# Designing a minibinder against adenylyl cyclase-associated protein 1

A lysine stands out on one strand of adenylyl cyclase-associated protein 1, its long, positively charged side chain following three compact valines. That strand was where a 63-residue minibinder started out. All structures and binding effects described here came from computer prediction, not from experiments.

Target sequence: MNNVVYMFNCVNSTVVVKGKLNSVFMDSCKKSSVVFDSLVSSVEFVNCQSVQMQVLGKVPTISIDKTDGCQMYLSPESLDVEIVSSKSSEMNVLVPKGNGDYAEYPIPEQFKTTVAKSGLSTTVIESKG

Starting binder: DDHLTITIDIDDEKNKVTVSFKLESSGEKVTITLKLKNGILTIKIKREKDGKVITQIIKVIFN

The binder's first strand lay alongside the target's, with binder Leu4, Ile6, Ile8 and Ile10 forming a ladder of backbone hydrogen bonds to target Asn12, Thr14, Val16 and that lysine, Lys18. A script chose the replacements, and each trial was built on the running best and compared with it.

## Trial 1

Three binder replacements, threonine 7 to leucine, serine 20 to threonine and isoleucine 54 to valine, together improved predicted binding. On the first strand, Thr7 had only grazed target Val16 and Lys18, whereas Leu7 packed against Val16. Positions 20 and 54 made no lasting target contact. A nonpolar partner for valine is a plausible explanation, though leucine was not tested alone. All three were carried forward.

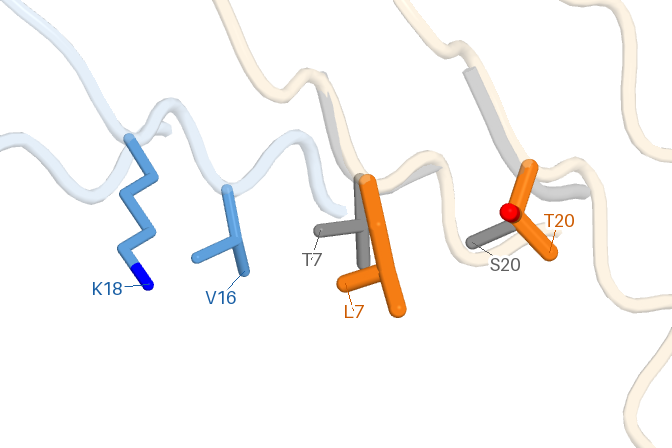
Threonine 7 to leucine and serine 20 to threonine, with target Val16 and Lys18; old side chains are gray, new ones orange and target residues blue. Here and below, any dashes link polar atoms that lie close in one sampled model; a bond that most other predictions lack is treated as absent in the text.

## Trial 2

Changing binder isoleucine 10 to valine reduced predicted binding. Both residues made the same backbone hydrogen bond with target Lys18, so the contacts did not explain the loss. Valine, one carbon smaller, may have filled the space at this end of the strand less well. Ile10 stayed.

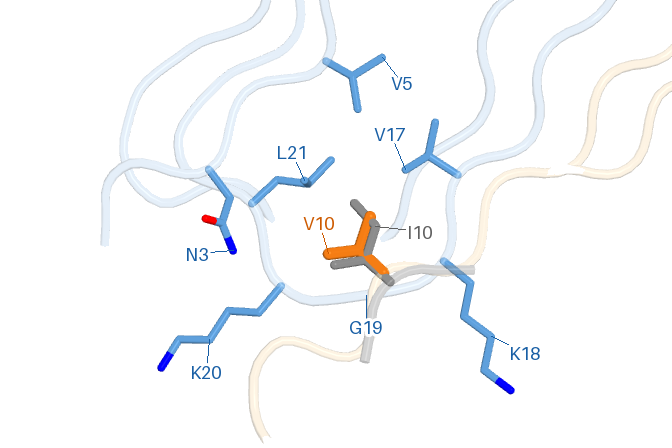
Isoleucine 10 to valine, with target residues including Val17, Lys18 and Leu21.

## Trial 3

Aspartate 9 to tyrosine, combined with isoleucine 10 to valine, was predicted to be highly damaging. Binder Tyr9 packed against target Lys18, which Asp9 had only brushed, and Val10 kept its backbone bond. The loss exceeded that from valine alone, suggesting that tyrosine added a cost, perhaps by removing a negative charge near the lysine. Neither was kept.

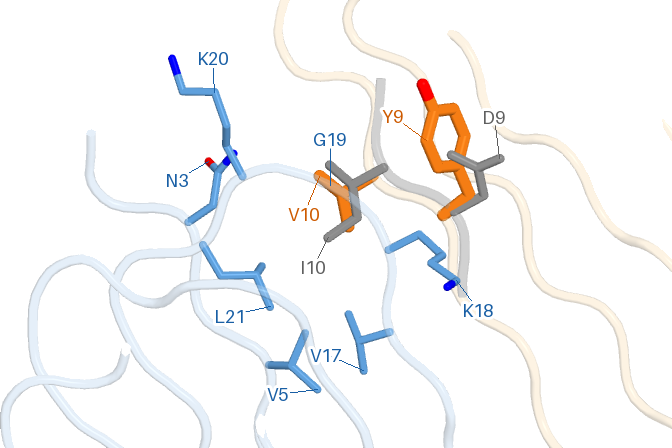
Aspartate 9 to tyrosine and isoleucine 10 to valine, with target Lys18 and surrounding residues.

## Trial 4

With leucine 4 to asparagine and leucine 7 to phenylalanine, predicted binding was reduced. Binder Asn4 preserved the backbone bonds to target Asn12 and Thr14, and Phe7 still rested on Val16. Nearby, binder His3 lost a hydrogen bond to Asn12, while Thr5 gained packing on Thr14. Either replacement could have been responsible, and both were dropped.

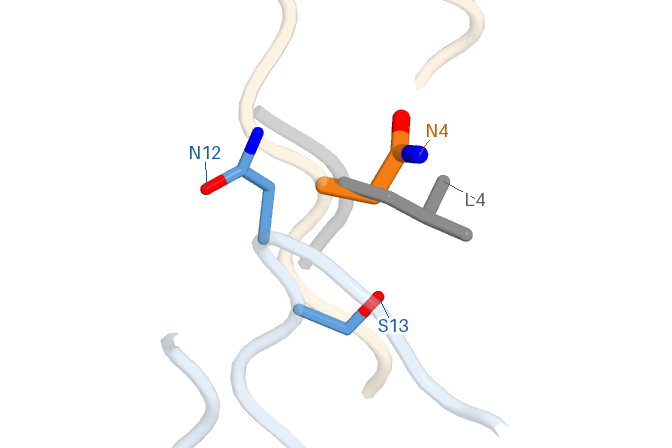
Leucine 4 to asparagine, beside target Asn12 and Ser13.

## Trial 5

Lysine 44 to threonine was predicted to be tolerated. Neither side chain, on the binder's fourth strand, had a persistent contact with the target, which fit the lack of effect. The running best kept Lys44.

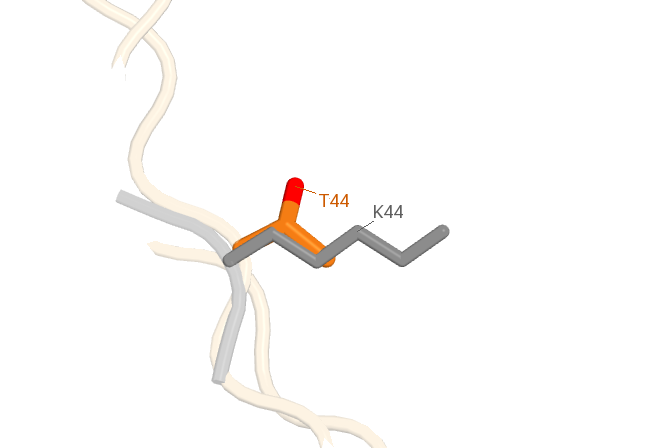
Lysine 44 to threonine, with no target residue near enough to draw.

## Trial 6

The pair aspartate 1 to asparagine and aspartate 12 to tryptophan was predicted to be damaging. Binder position 1 skimmed target Asn12 either way. In a binder loop, Asp12 had hydrogen-bonded to target Asn3; Trp12 instead packed on it and bonded to the backbone of Lys20. A small polar partner may have suited Asn3 better, but the two effects were not separated. Both aspartates remained.

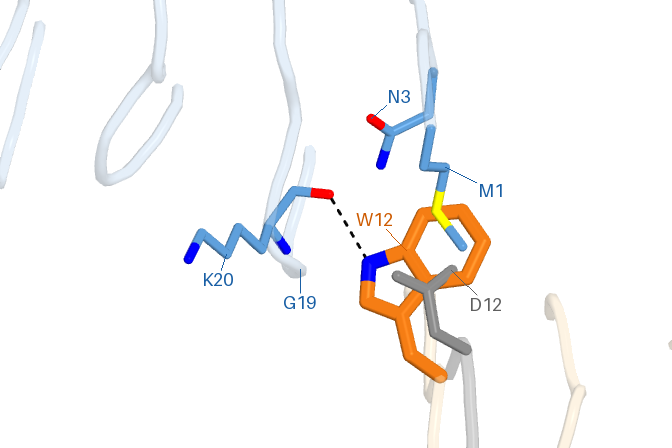
Aspartate 12 to tryptophan, with target Met1, Asn3, Gly19 and Lys20.

## Trial 7

Threonine 55 to isoleucine greatly improved predicted binding. Thr55, on the binder's fifth strand, had made no stable target contact. Now the binder shifted, and the backbone of Ile55 hydrogen-bonded to target Asn9. Binder Arg47 also gained a bond to the backbone of Val11, His3 gained one to that of Thr14, and Asp12 packed on Met1.

Because the new bond at position 55 used the backbone, the side chain probably acted indirectly. Isoleucine favors strands and is more hydrophobic than threonine, so it may have settled the fifth strand into a better position. This became the running best.

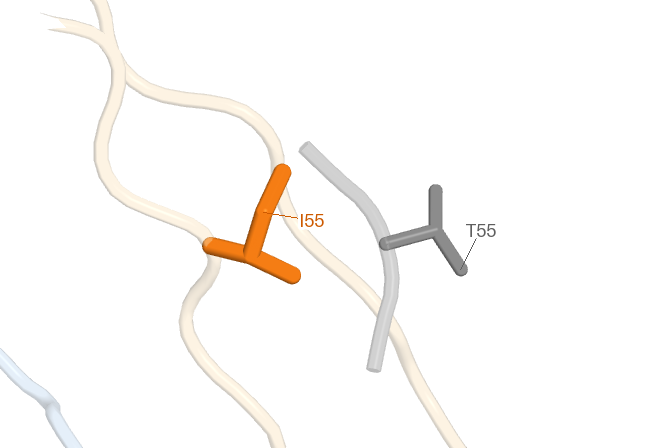
Threonine 55 to isoleucine, with the old binder overlaid on the new pose and no target residue within drawing range.

## Trial 8

After aspartate 9 to glutamate, predicted binding was essentially unchanged. The longer binder side chain still only brushed target Lys18, and binder Asp12 lost its packing on Met1. Glutamate preserved the negative charge, consistent with charge mattering more than length here. Asp9 was retained.

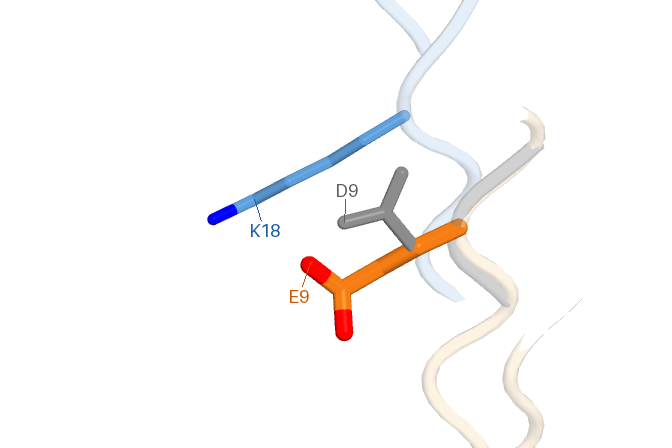
Aspartate 9 to glutamate, next to target Lys18.

## Trial 9

Lysine 37 to glutamate plus phenylalanine 62 to leucine sharply reduced predicted binding. Binder position 37 stayed clear of the target. Near the binder's tail, Phe62 had packed on target Asn3, a contact the smaller leucine did not maintain. The pose moved, and binder Arg47 lost its bonds to Val11 and Ser13. The missing ring was a plausible but unproven cause, and the pair was discarded.

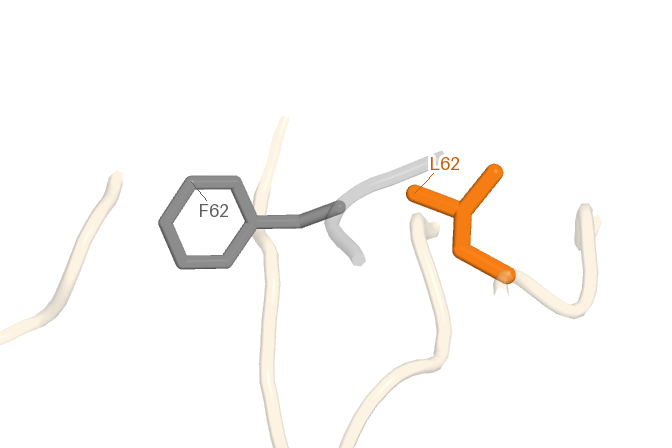
Phenylalanine 62 to leucine, with the old binder laid over the new pose and no target residue close enough to show.

## Trial 10

Isoleucine 8 to leucine, isoleucine 55 to methionine and isoleucine 58 to glutamate were together predicted to be very damaging. Binder Leu8 kept its backbone bonds and its packing on target Val17, but traded Val15 for Val5. Met55 lost the bond to Asn9, and charged Glu58 lost the packing that isoleucine had made on Cys10. The binder shifted, and its Arg47 and Gln56 lost contacts too. The fifth strand appeared to have loosened, though no single replacement could be blamed. None was adopted.

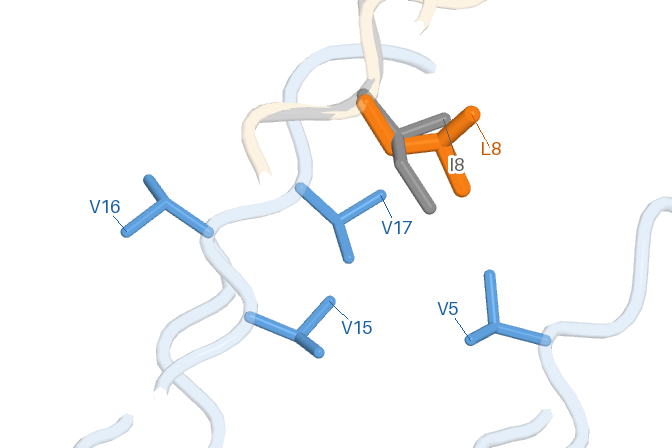
Isoleucine 8 to leucine, among target Val5, Val15, Val16 and Val17.

## Trial 11

Lysine 37 to glutamate, alongside asparagine 38 to aspartate, was predicted to be advantageous. Neither binder position, at the end of the third strand and in the following loop, touched the target consistently before or after. The added negative charge may have acted indirectly, but the contacts offered no explanation. Both joined the running best.

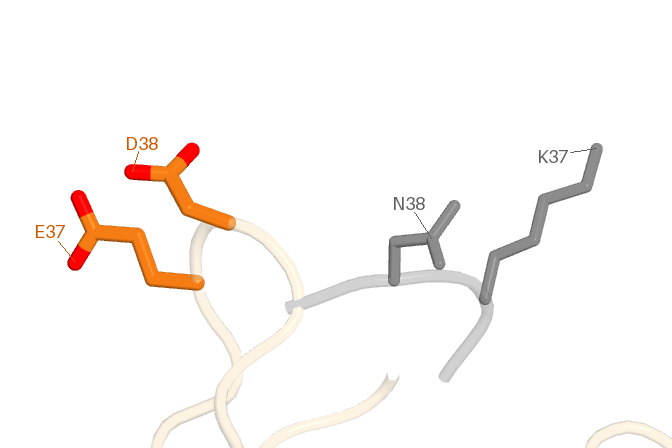
Lysine 37 to glutamate and asparagine 38 to aspartate, with the old binder overlaid on the new pose and no target residue near enough to draw.

## Trial 12

Predicted binding was severely reduced by glutamine 56 to arginine. Binder Gln56 had packed on target Asn9 and Cys10 and hydrogen-bonded to Ser13 and the backbone of Val11. Arg56 held none of these contacts, and binder Arg47 lost its bonds to Val11 and Ser13 as well. Glutamine's neutral amide probably fit this loop in a way that a longer, positive side chain could not. Gln56 stayed.

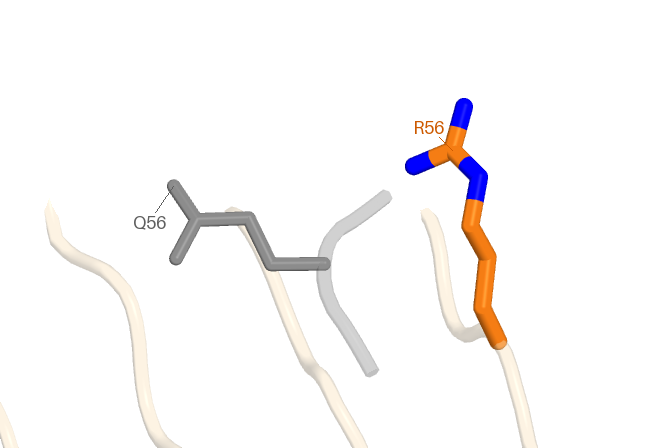
Glutamine 56 to arginine, with the old binder superimposed on the new pose and no target residue in drawing range.

## Trial 13

Leucine 4 to glutamine with aspartate 9 to glutamate was predicted to be strongly damaging. Binder Gln4 added packing and a hydrogen bond to target Ser13, and Glu9 packed on Lys18, but binder Arg47 lost its own bond to Ser13. Since Glu9 alone had been tolerated earlier, glutamine was the likelier cause, possibly by competing for the serine. The pair was set aside.

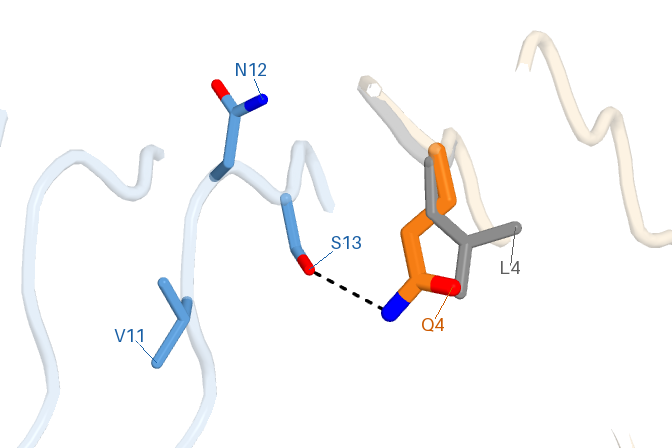
Leucine 4 to glutamine, with target Val11, Asn12 and Ser13.

## Trial 14

Isoleucine 61 to glutamine left predicted binding greatly reduced. On the binder's fifth strand, Ile61 had both packed against target Val4 and paired with its backbone. Gln61 did neither, the pose shifted, and binder Arg47 again lost its bonds. A flexible polar side chain was presumably a poor partner for valine, and Ile61 was kept.

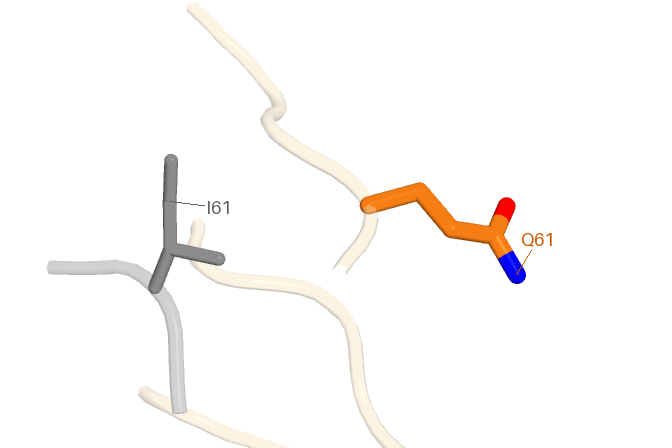
Isoleucine 61 to glutamine, with the old binder laid onto the new pose and no target residue close enough to appear.

## Trial 15

Leucine 7 to threonine and phenylalanine 62 to leucine together reduced predicted binding substantially. Binder Thr7 still packed on target Val16, while Leu62 lost what had become a faint contact with Asn3. The binder moved and its Arg47 bonds disappeared. Leu62 had now featured in two large losses, which cast suspicion on it, although it was never tried alone. Neither replacement was carried forward.

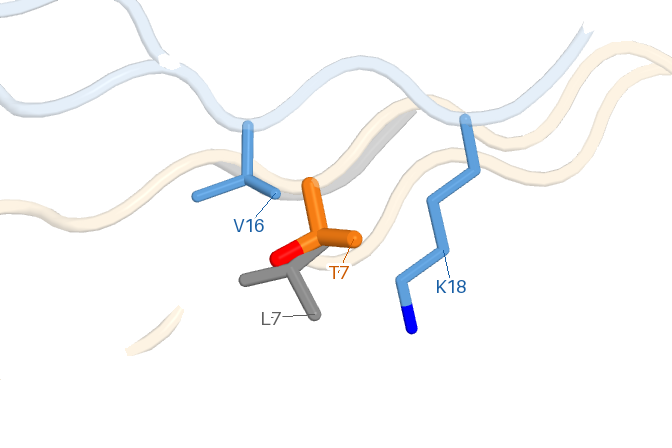
Leucine 7 to threonine, beside target Val16 and Lys18.

## Trial 16

Leucine 4 to methionine was predicted to be highly damaging. Binder Met4 kept the backbone bonds to target Asn12 and Thr14, yet the pose shifted. Binder Asp2 and His3 gained bonds to Asn12, while Arg47 lost those to Val11 and Ser13. Asparagine, glutamine and nonpolar methionine had all appeared here in poorer designs, suggesting that leucine's shape mattered as well as its hydrophobicity. Leu4 remained.

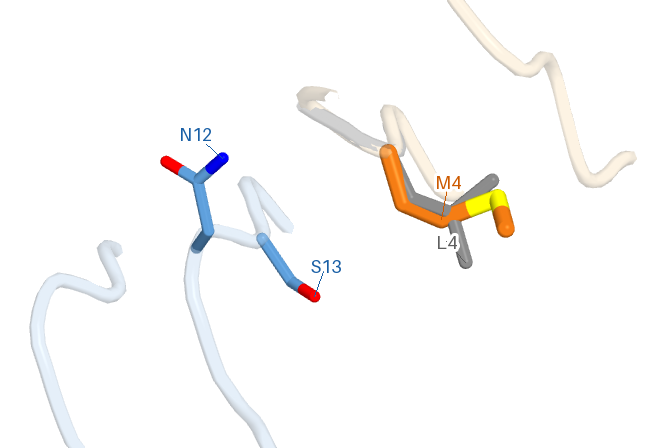
Leucine 4 to methionine, with target Asn12 and Ser13.

## What the predictions favor for this target

The best design came from trial 11 and combined the replacements of trials 1, 7 and 11. Its modelled interface was confident, and its predicted binding was greatly improved over the start.

Final binder: DDHLTILIDIDDEKNKVTVTFKLESSGEKVTITLKLEDGILTIKIKREKDGKVVIQIIKVIFN

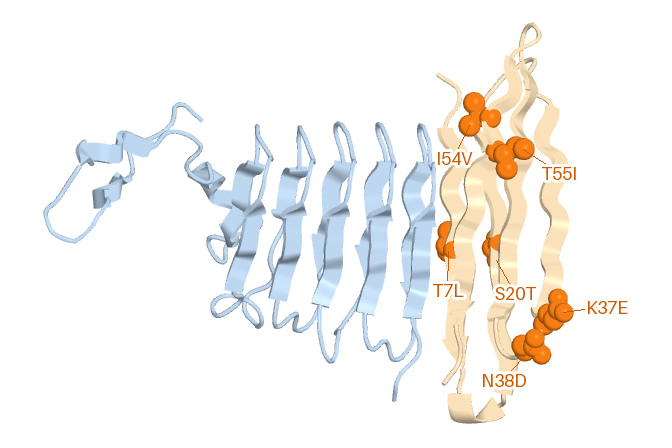
The final complex, with the target pale blue, the binder pale orange and side chains that differ from the start as orange spheres.

The predictions favored a binder that paired with two target strands. Along target Asn12 to Lys18, the binder's first strand supplied backbone bonds, with Leu4 and Ile10 preferred and nonpolar Ile6, Leu7 and Ile8 covering the three valines. Along target Val4 to Phe8, binder Ile61, Lys59 and Ile57 added backbone bonds and packing, while Ile58 lay against Met7 and Cys10. Isoleucine at binder position 55 gave the clearest single gain.

Between those strands, the target's Asn9 to Ser13 stretch favored polar partners, binder Gln56 and Arg47, with His3 bonding alongside. An acidic residue at binder position 9 and phenylalanine at 62 also seemed worth keeping, on less direct evidence.

The predictions argued against methionine at binder position 4, valine at 10, arginine at 56 and glutamine at 61. They also gave no support to adding local contacts at the expense of the bonds that held the target's Val11 and Ser13.